The starting design was an 86-residue minibinder that laid its strands and loops against a GRAM domain-containing protein from Staphylococcus. All structures and binding outcomes described here were predicted by computation, not measured in a laboratory.

Target sequence: MSLLHERIKANYWKGVEAVGGHIVFEDDGFRFTPHSFNIQADSVFVPYQHIQEVSKVNTLFIVPNGVKIIDKNKNVHKIVVNQREKIFEFLNEMK

Starting binder sequence: GYSVRMKPVKGITVALLLDENGKVVGLYLLDEDGFVIAIKILPENFIQTKNSAIIRQEFEDAETGKKYFLVVEFDPDSMDVELREL

The binder's Tyr2, Val4 and Met6 covered a hydrophobic target loop, Leu60 to Val63. Binder Tyr28 lay against target Trp13, Val16 and Leu60 and hydrogen-bonded to the Val16 backbone. In one binder loop, Asp31 formed a salt bridge with target Lys9, the Gly34 and Val36 backbones hydrogen-bonded to target Asn65 and Asn11 respectively, and Phe35 rested among target Lys9, Ala10, Asn11, Val80, Val81 and Asn82. In another, Ala62 met target Phe37 and Glu63 met target His35. Each candidate carried binder mutations made on the baseline, the best design up to that point, and was compared with it.

Candidate 1 carried Val4→Leu, Asp33→Asn and Phe35→Val, and was far inferior by the score. No reliable binding pose emerged. Valine probably could not fill the space occupied by the phenyl ring, although the other mutations may have contributed.

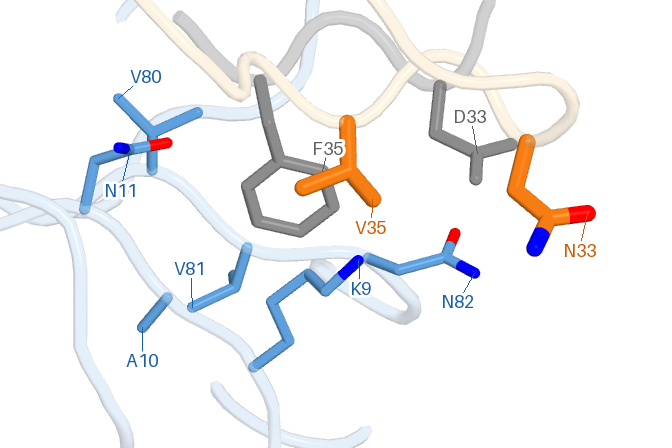
Phe35→Val and Asp33→Asn, with old side chains gray, new ones orange, and target Lys9–Asn11 and Val80–Asn82 blue. Only one of the repeated predictions is pictured each time, with dashes for its possible hydrogen bonds; the text follows the consensus of the predictions, so the two can differ.

Candidate 2, with Asp33→His, Val36→Tyr and Ala62→Val, scored as inferior. Tyr36 kept valine's contacts with target Trp13 and Ala18 and also reached Thr59 and Val80, while position 62 traded target Phe37 for Gly20. His33 remained peripheral. Binder Tyr28 lost target Trp13, suggesting that the added bulk disturbed neighbouring packing.

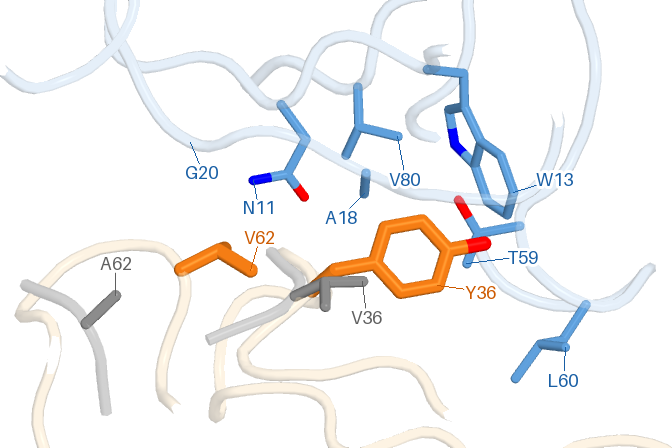
Val36→Tyr and Ala62→Val, with target residues including Trp13, Ala18, Gly20, Thr59 and Val80.

Tyr2→Ile, Val4→Phe and Val36→Arg made candidate 3 inferior by the score. Ile2 only grazed target Phe61, Phe4 no longer reached it, and Arg36 kept its backbone hydrogen bond but lost target Trp13. Thinner hydrophobic coverage was a plausible cause.

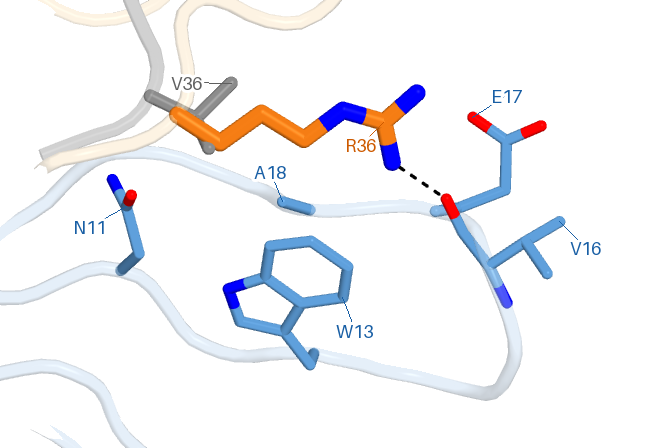
Val36→Arg beside target Asn11, Trp13 and Val16–Ala18.

Candidate 4 combined Tyr2→Phe, Val4→Glu and Tyr28→Ile, and the score placed it as inferior. Phe2 still met target Phe61, but Glu4 left the hydrophobic loop, a likely poor partner for a carboxylate. Ile28 lost tyrosine's hydrogen bond and most of its packing. The pose shifted, and binder Met6 also came off the loop.

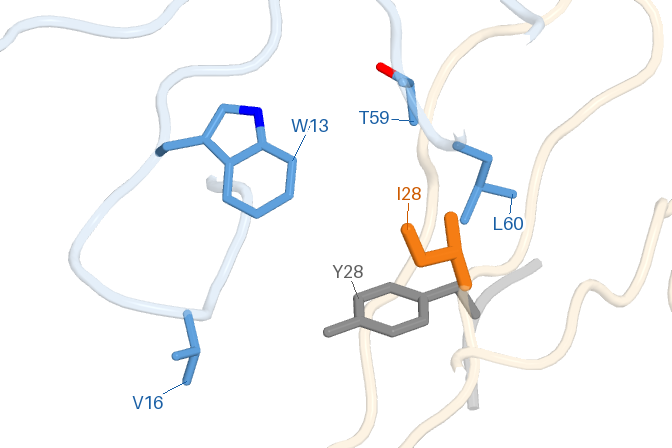
Tyr28→Ile with target Trp13, Val16, Thr59 and Leu60.

Candidate 5 introduced Pro43→Lys and Ala62→Leu and was superior by the score, becoming the baseline. Position 43 had no lasting target contact before or after. Leu62, like alanine, lay against target Phe37 and may have covered the ring better, though its effect was not isolated. Among other small gains and losses, binder Leu30 reached target Leu60 and binder Ala38 reached target Phe37.

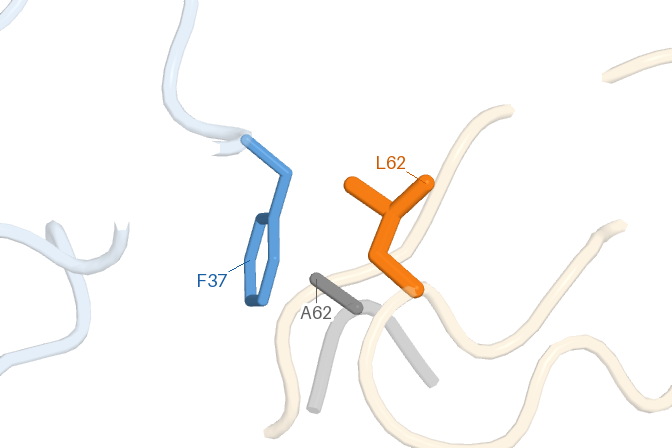
Ala62→Leu beside target Phe37.

With Ala38→Asp, Asn45→Asp and Phe46→Val, candidate 6 scored as superior, and all three mutations joined the baseline. Asp38 kept alanine's contact with target Phe37 and added hydrogen bonds to the target's Asn38 and Gly20 backbone. A short hydrogen-bond acceptor seemed to suit this polar spot. Positions 45 and 46 stayed off the target, but an indirect contribution could not be excluded.

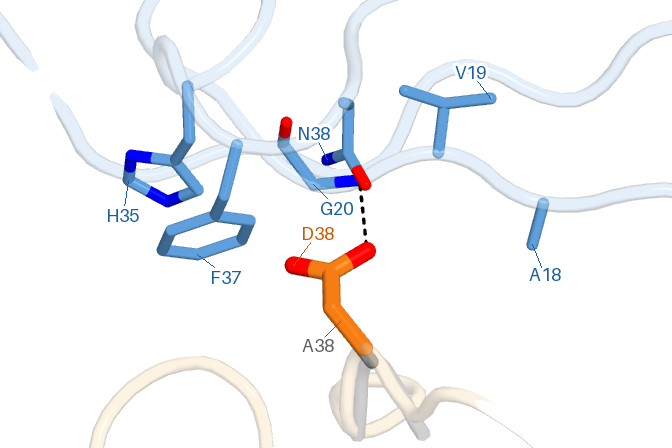
Ala38→Asp with target Ala18–Gly20, His35, Phe37 and Asn38.

Candidate 7, bearing Phe74→Asn and Arg84→Glu, was inferior to this baseline by the score. Neither position engaged the target in either form, although binder Leu17 lost target Val16. Replacing a hydrophobic strand residue may have unsettled the binder's own fold.

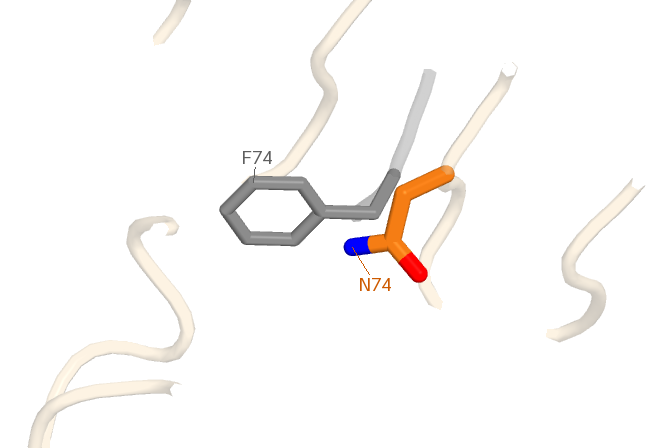
Phe74→Asn, with no target residue near enough to draw.

Pro8→Lys and Gln48→Glu left candidate 8 about level by the score. Both positions lay outside the interface before and after, and the mutations were not retained.

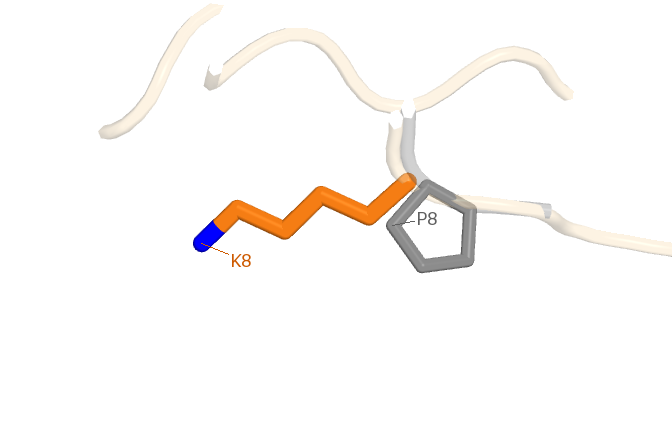
Pro8→Lys, with no target residue in drawing range.

Candidate 9 carried Glu32→Lys, Gln57→Met and Met79→Phe and scored as far inferior. It could not be placed confidently on the target. None of the replaced residues had made a steady target contact, so the contacts did not explain the result.

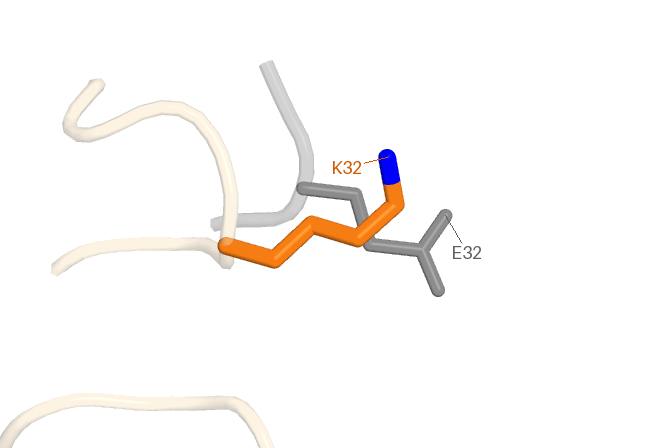
Glu32→Lys, with no target residue close enough to show.

In candidate 10, Met6→Phe and Phe35→Glu gave a design far inferior by the score. Met6 had touched target Leu60 and Ile62, and Phe35 had lain across the target's strands, but the pose was now uncertain. A charge beside target Ala10, Val80 and Val81 would probably be costly to bury.

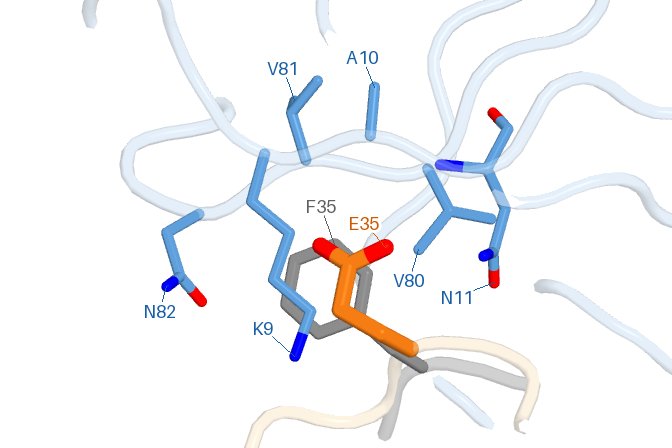
Phe35→Glu, laid onto the earlier design's pose, with target Lys9–Asn11 and Val80–Asn82.

Candidate 11 paired Met6→Leu with Phe35→Glu and was likewise far inferior. It too lacked a dependable pose. Since a more conservative residue at position 6 brought no rescue, the shared glutamate was the likelier cause.

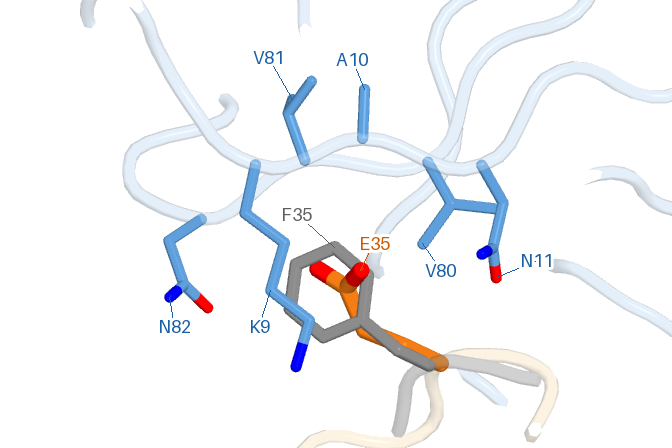
Phe35→Glu superimposed on the earlier pose, beside target Lys9–Asn11 and Val80–Asn82.

Candidate 12 contained Tyr28→Trp and Phe35→Gln; by the score, it was far inferior. Trp28 preserved tyrosine's contacts, including the hydrogen bond. Gln35 hydrogen-bonded to the backbones of target Lys9 and Val80 but gave up the packing against target Val80 to Asn82, and binder Asp31 lost its salt bridge. The new polar bonds apparently did not make up for these losses.

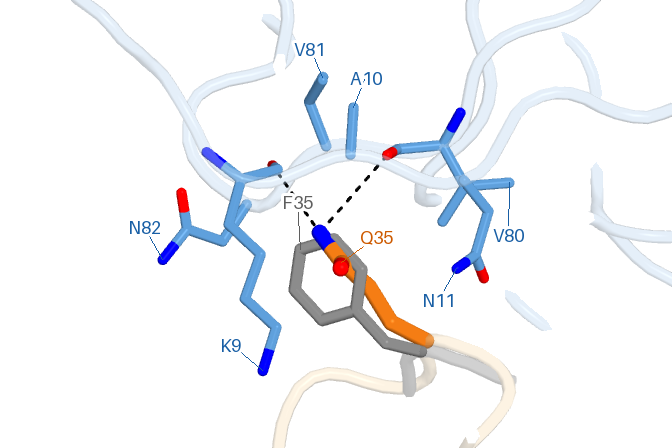
Phe35→Gln with target Lys9–Asn11 and Val80–Asn82.

Met6→Leu, Phe35→Glu and Asp38→Glu together made candidate 13 far inferior by the score. Without a reliable pose, it was unclear whether the longer Glu38 could keep aspartate's hydrogen bonds. The other two mutations had already produced a similar result without it.

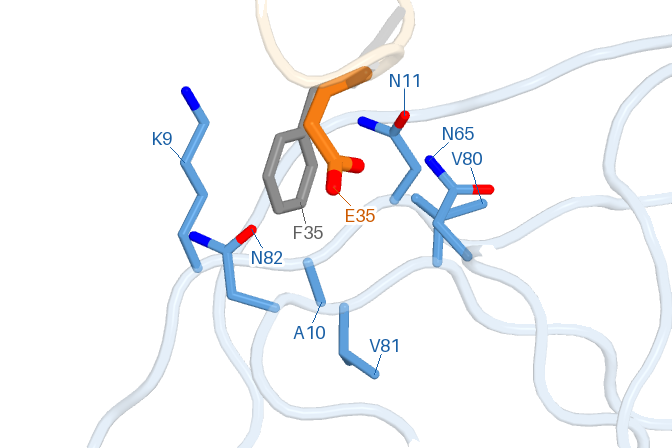
Phe35→Glu overlaid on the earlier pose, with target Lys9–Asn11, Asn65 and Val80–Asn82.

Candidate 14, with Met6→Ile and Phe35→Trp, scored as far inferior. Ile6 retained target Ile62 but not Leu60, and Trp35 stayed in its site but lost target Asn11 and Asn82. The binder's Asp31 salt bridge and much of its Val4 packing also disappeared. The larger ring may have fitted poorly despite being aromatic, though the branched Ile6 could have shared responsibility.

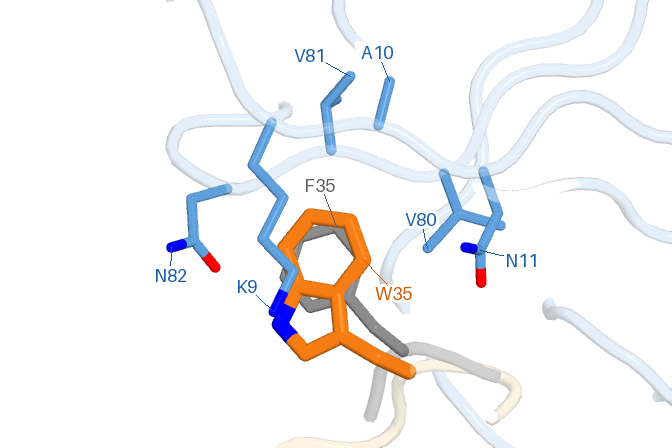
Phe35→Trp beside target Lys9–Asn11 and Val80–Asn82.

Candidate 15 combined Phe35→Glu with Glu63→Ile and was far inferior by the score. Binder Glu63 had touched target Phe37 in the baseline, but the new complex was too uncertain to assign contacts. The result again suggested that charge was poorly tolerated at position 35.

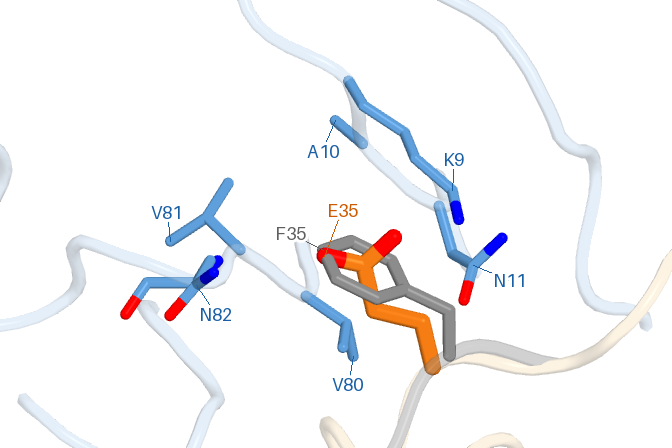
Phe35→Glu with target Lys9–Asn11 and Val80–Asn82.

For candidate 16, Phe35→Val and Glu63→Ile, the score was also far inferior. Ile63 lay against target His35 as well as Phe37, whereas Val35 reached only target Lys9. Binder Leu17 and Tyr28 also lost their packing against target Val16. Valine, though hydrophobic, appeared too short to span the phenylalanine site.

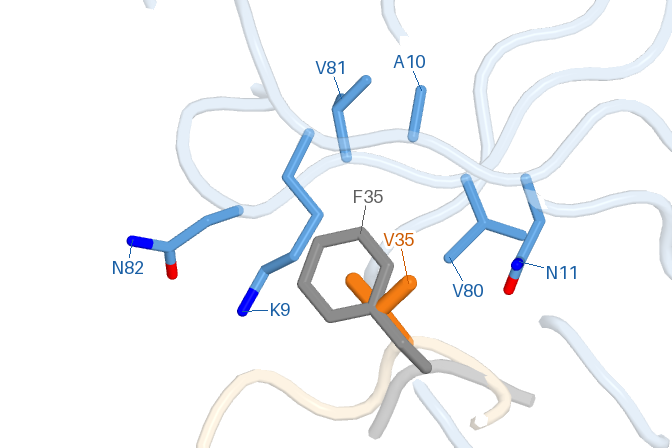
Phe35→Val beside target Lys9–Asn11 and Val80–Asn82.

Candidate 17 carried Phe35→Glu and Asp38→Glu and proved far inferior by the score. No trustworthy pose was found, as with every earlier Glu35 design. That pattern implicated the exchange of ring for charge and left the effect of Glu38 unresolved.

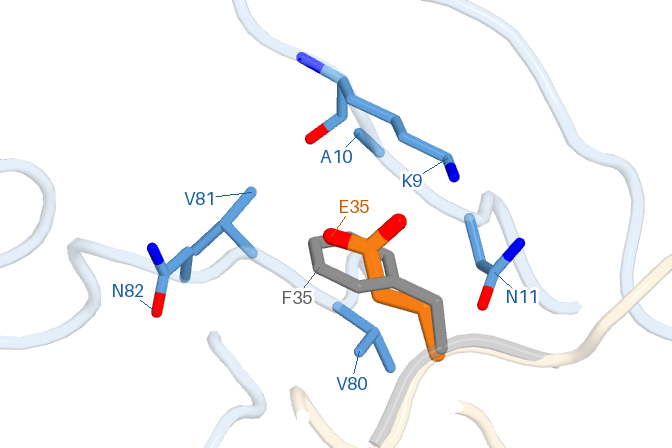
Phe35→Glu near target Lys9–Asn11 and Val80–Asn82.

Ser3→Gly and Leu62→Trp made candidate 18 inferior by the score. Gly3 lost serine's glancing contact with target Phe61, and Trp62 met target Phe37 as leucine had, gaining no new partner. The contacts explained little; glycine may have loosened its strand, or tryptophan may have fitted less well.

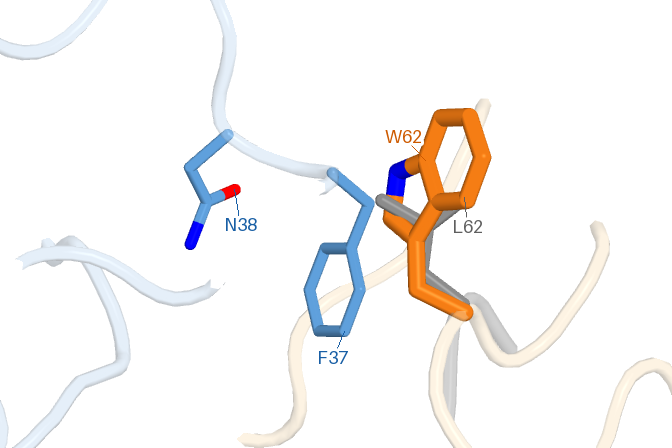
Leu62→Trp with target Phe37 and Asn38.

The best design overall was candidate 6, which carried Ala38→Asp, Pro43→Lys, Asn45→Asp, Phe46→Val and Ala62→Leu. It was far superior to the starting design by the score, and its interface was predicted with confidence.

Final binder sequence: GYSVRMKPVKGITVALLLDENGKVVGLYLLDEDGFVIDIKILKEDVIQTKNSAIIRQEFEDLETGKKYFLVVEFDPDSMDVELREL

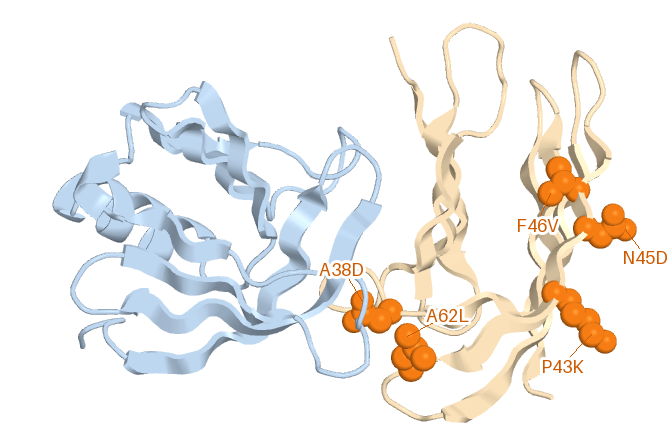
The final complex, with the target pale blue, the binder pale orange, and side chains that differ from the start as orange spheres.

For this target, the predictions most consistently favored phenylalanine at binder position 35, spanning target Lys9 to Asn11 and Val80 to Asn82. Every candidate with a smaller, larger, polar or charged replacement was far inferior, although each also carried other mutations. Around that ring, the favored arrangement kept the binder's Asp31 salt bridge, the backbone hydrogen bonds of Gly34 and Val36, and a compact hydrophobic side chain at position 36. It covered the target's Leu60 to Ile62 loop with hydrophobic residues at binder positions 2, 4, 6 and 30, and placed an aromatic hydrogen-bond donor at position 28 beside target Trp13 and Val16.

Both improvements included a mutation near target Phe37, where the predictions favored leucine at binder position 62 and a short acceptor, aspartate, at position 38. Designs with bulky residues at position 36, or with phenylalanine or glutamate at position 4, were disfavored. So were some changed only outside the interface, which suggested that the residues supporting the binder's fold needed care as well.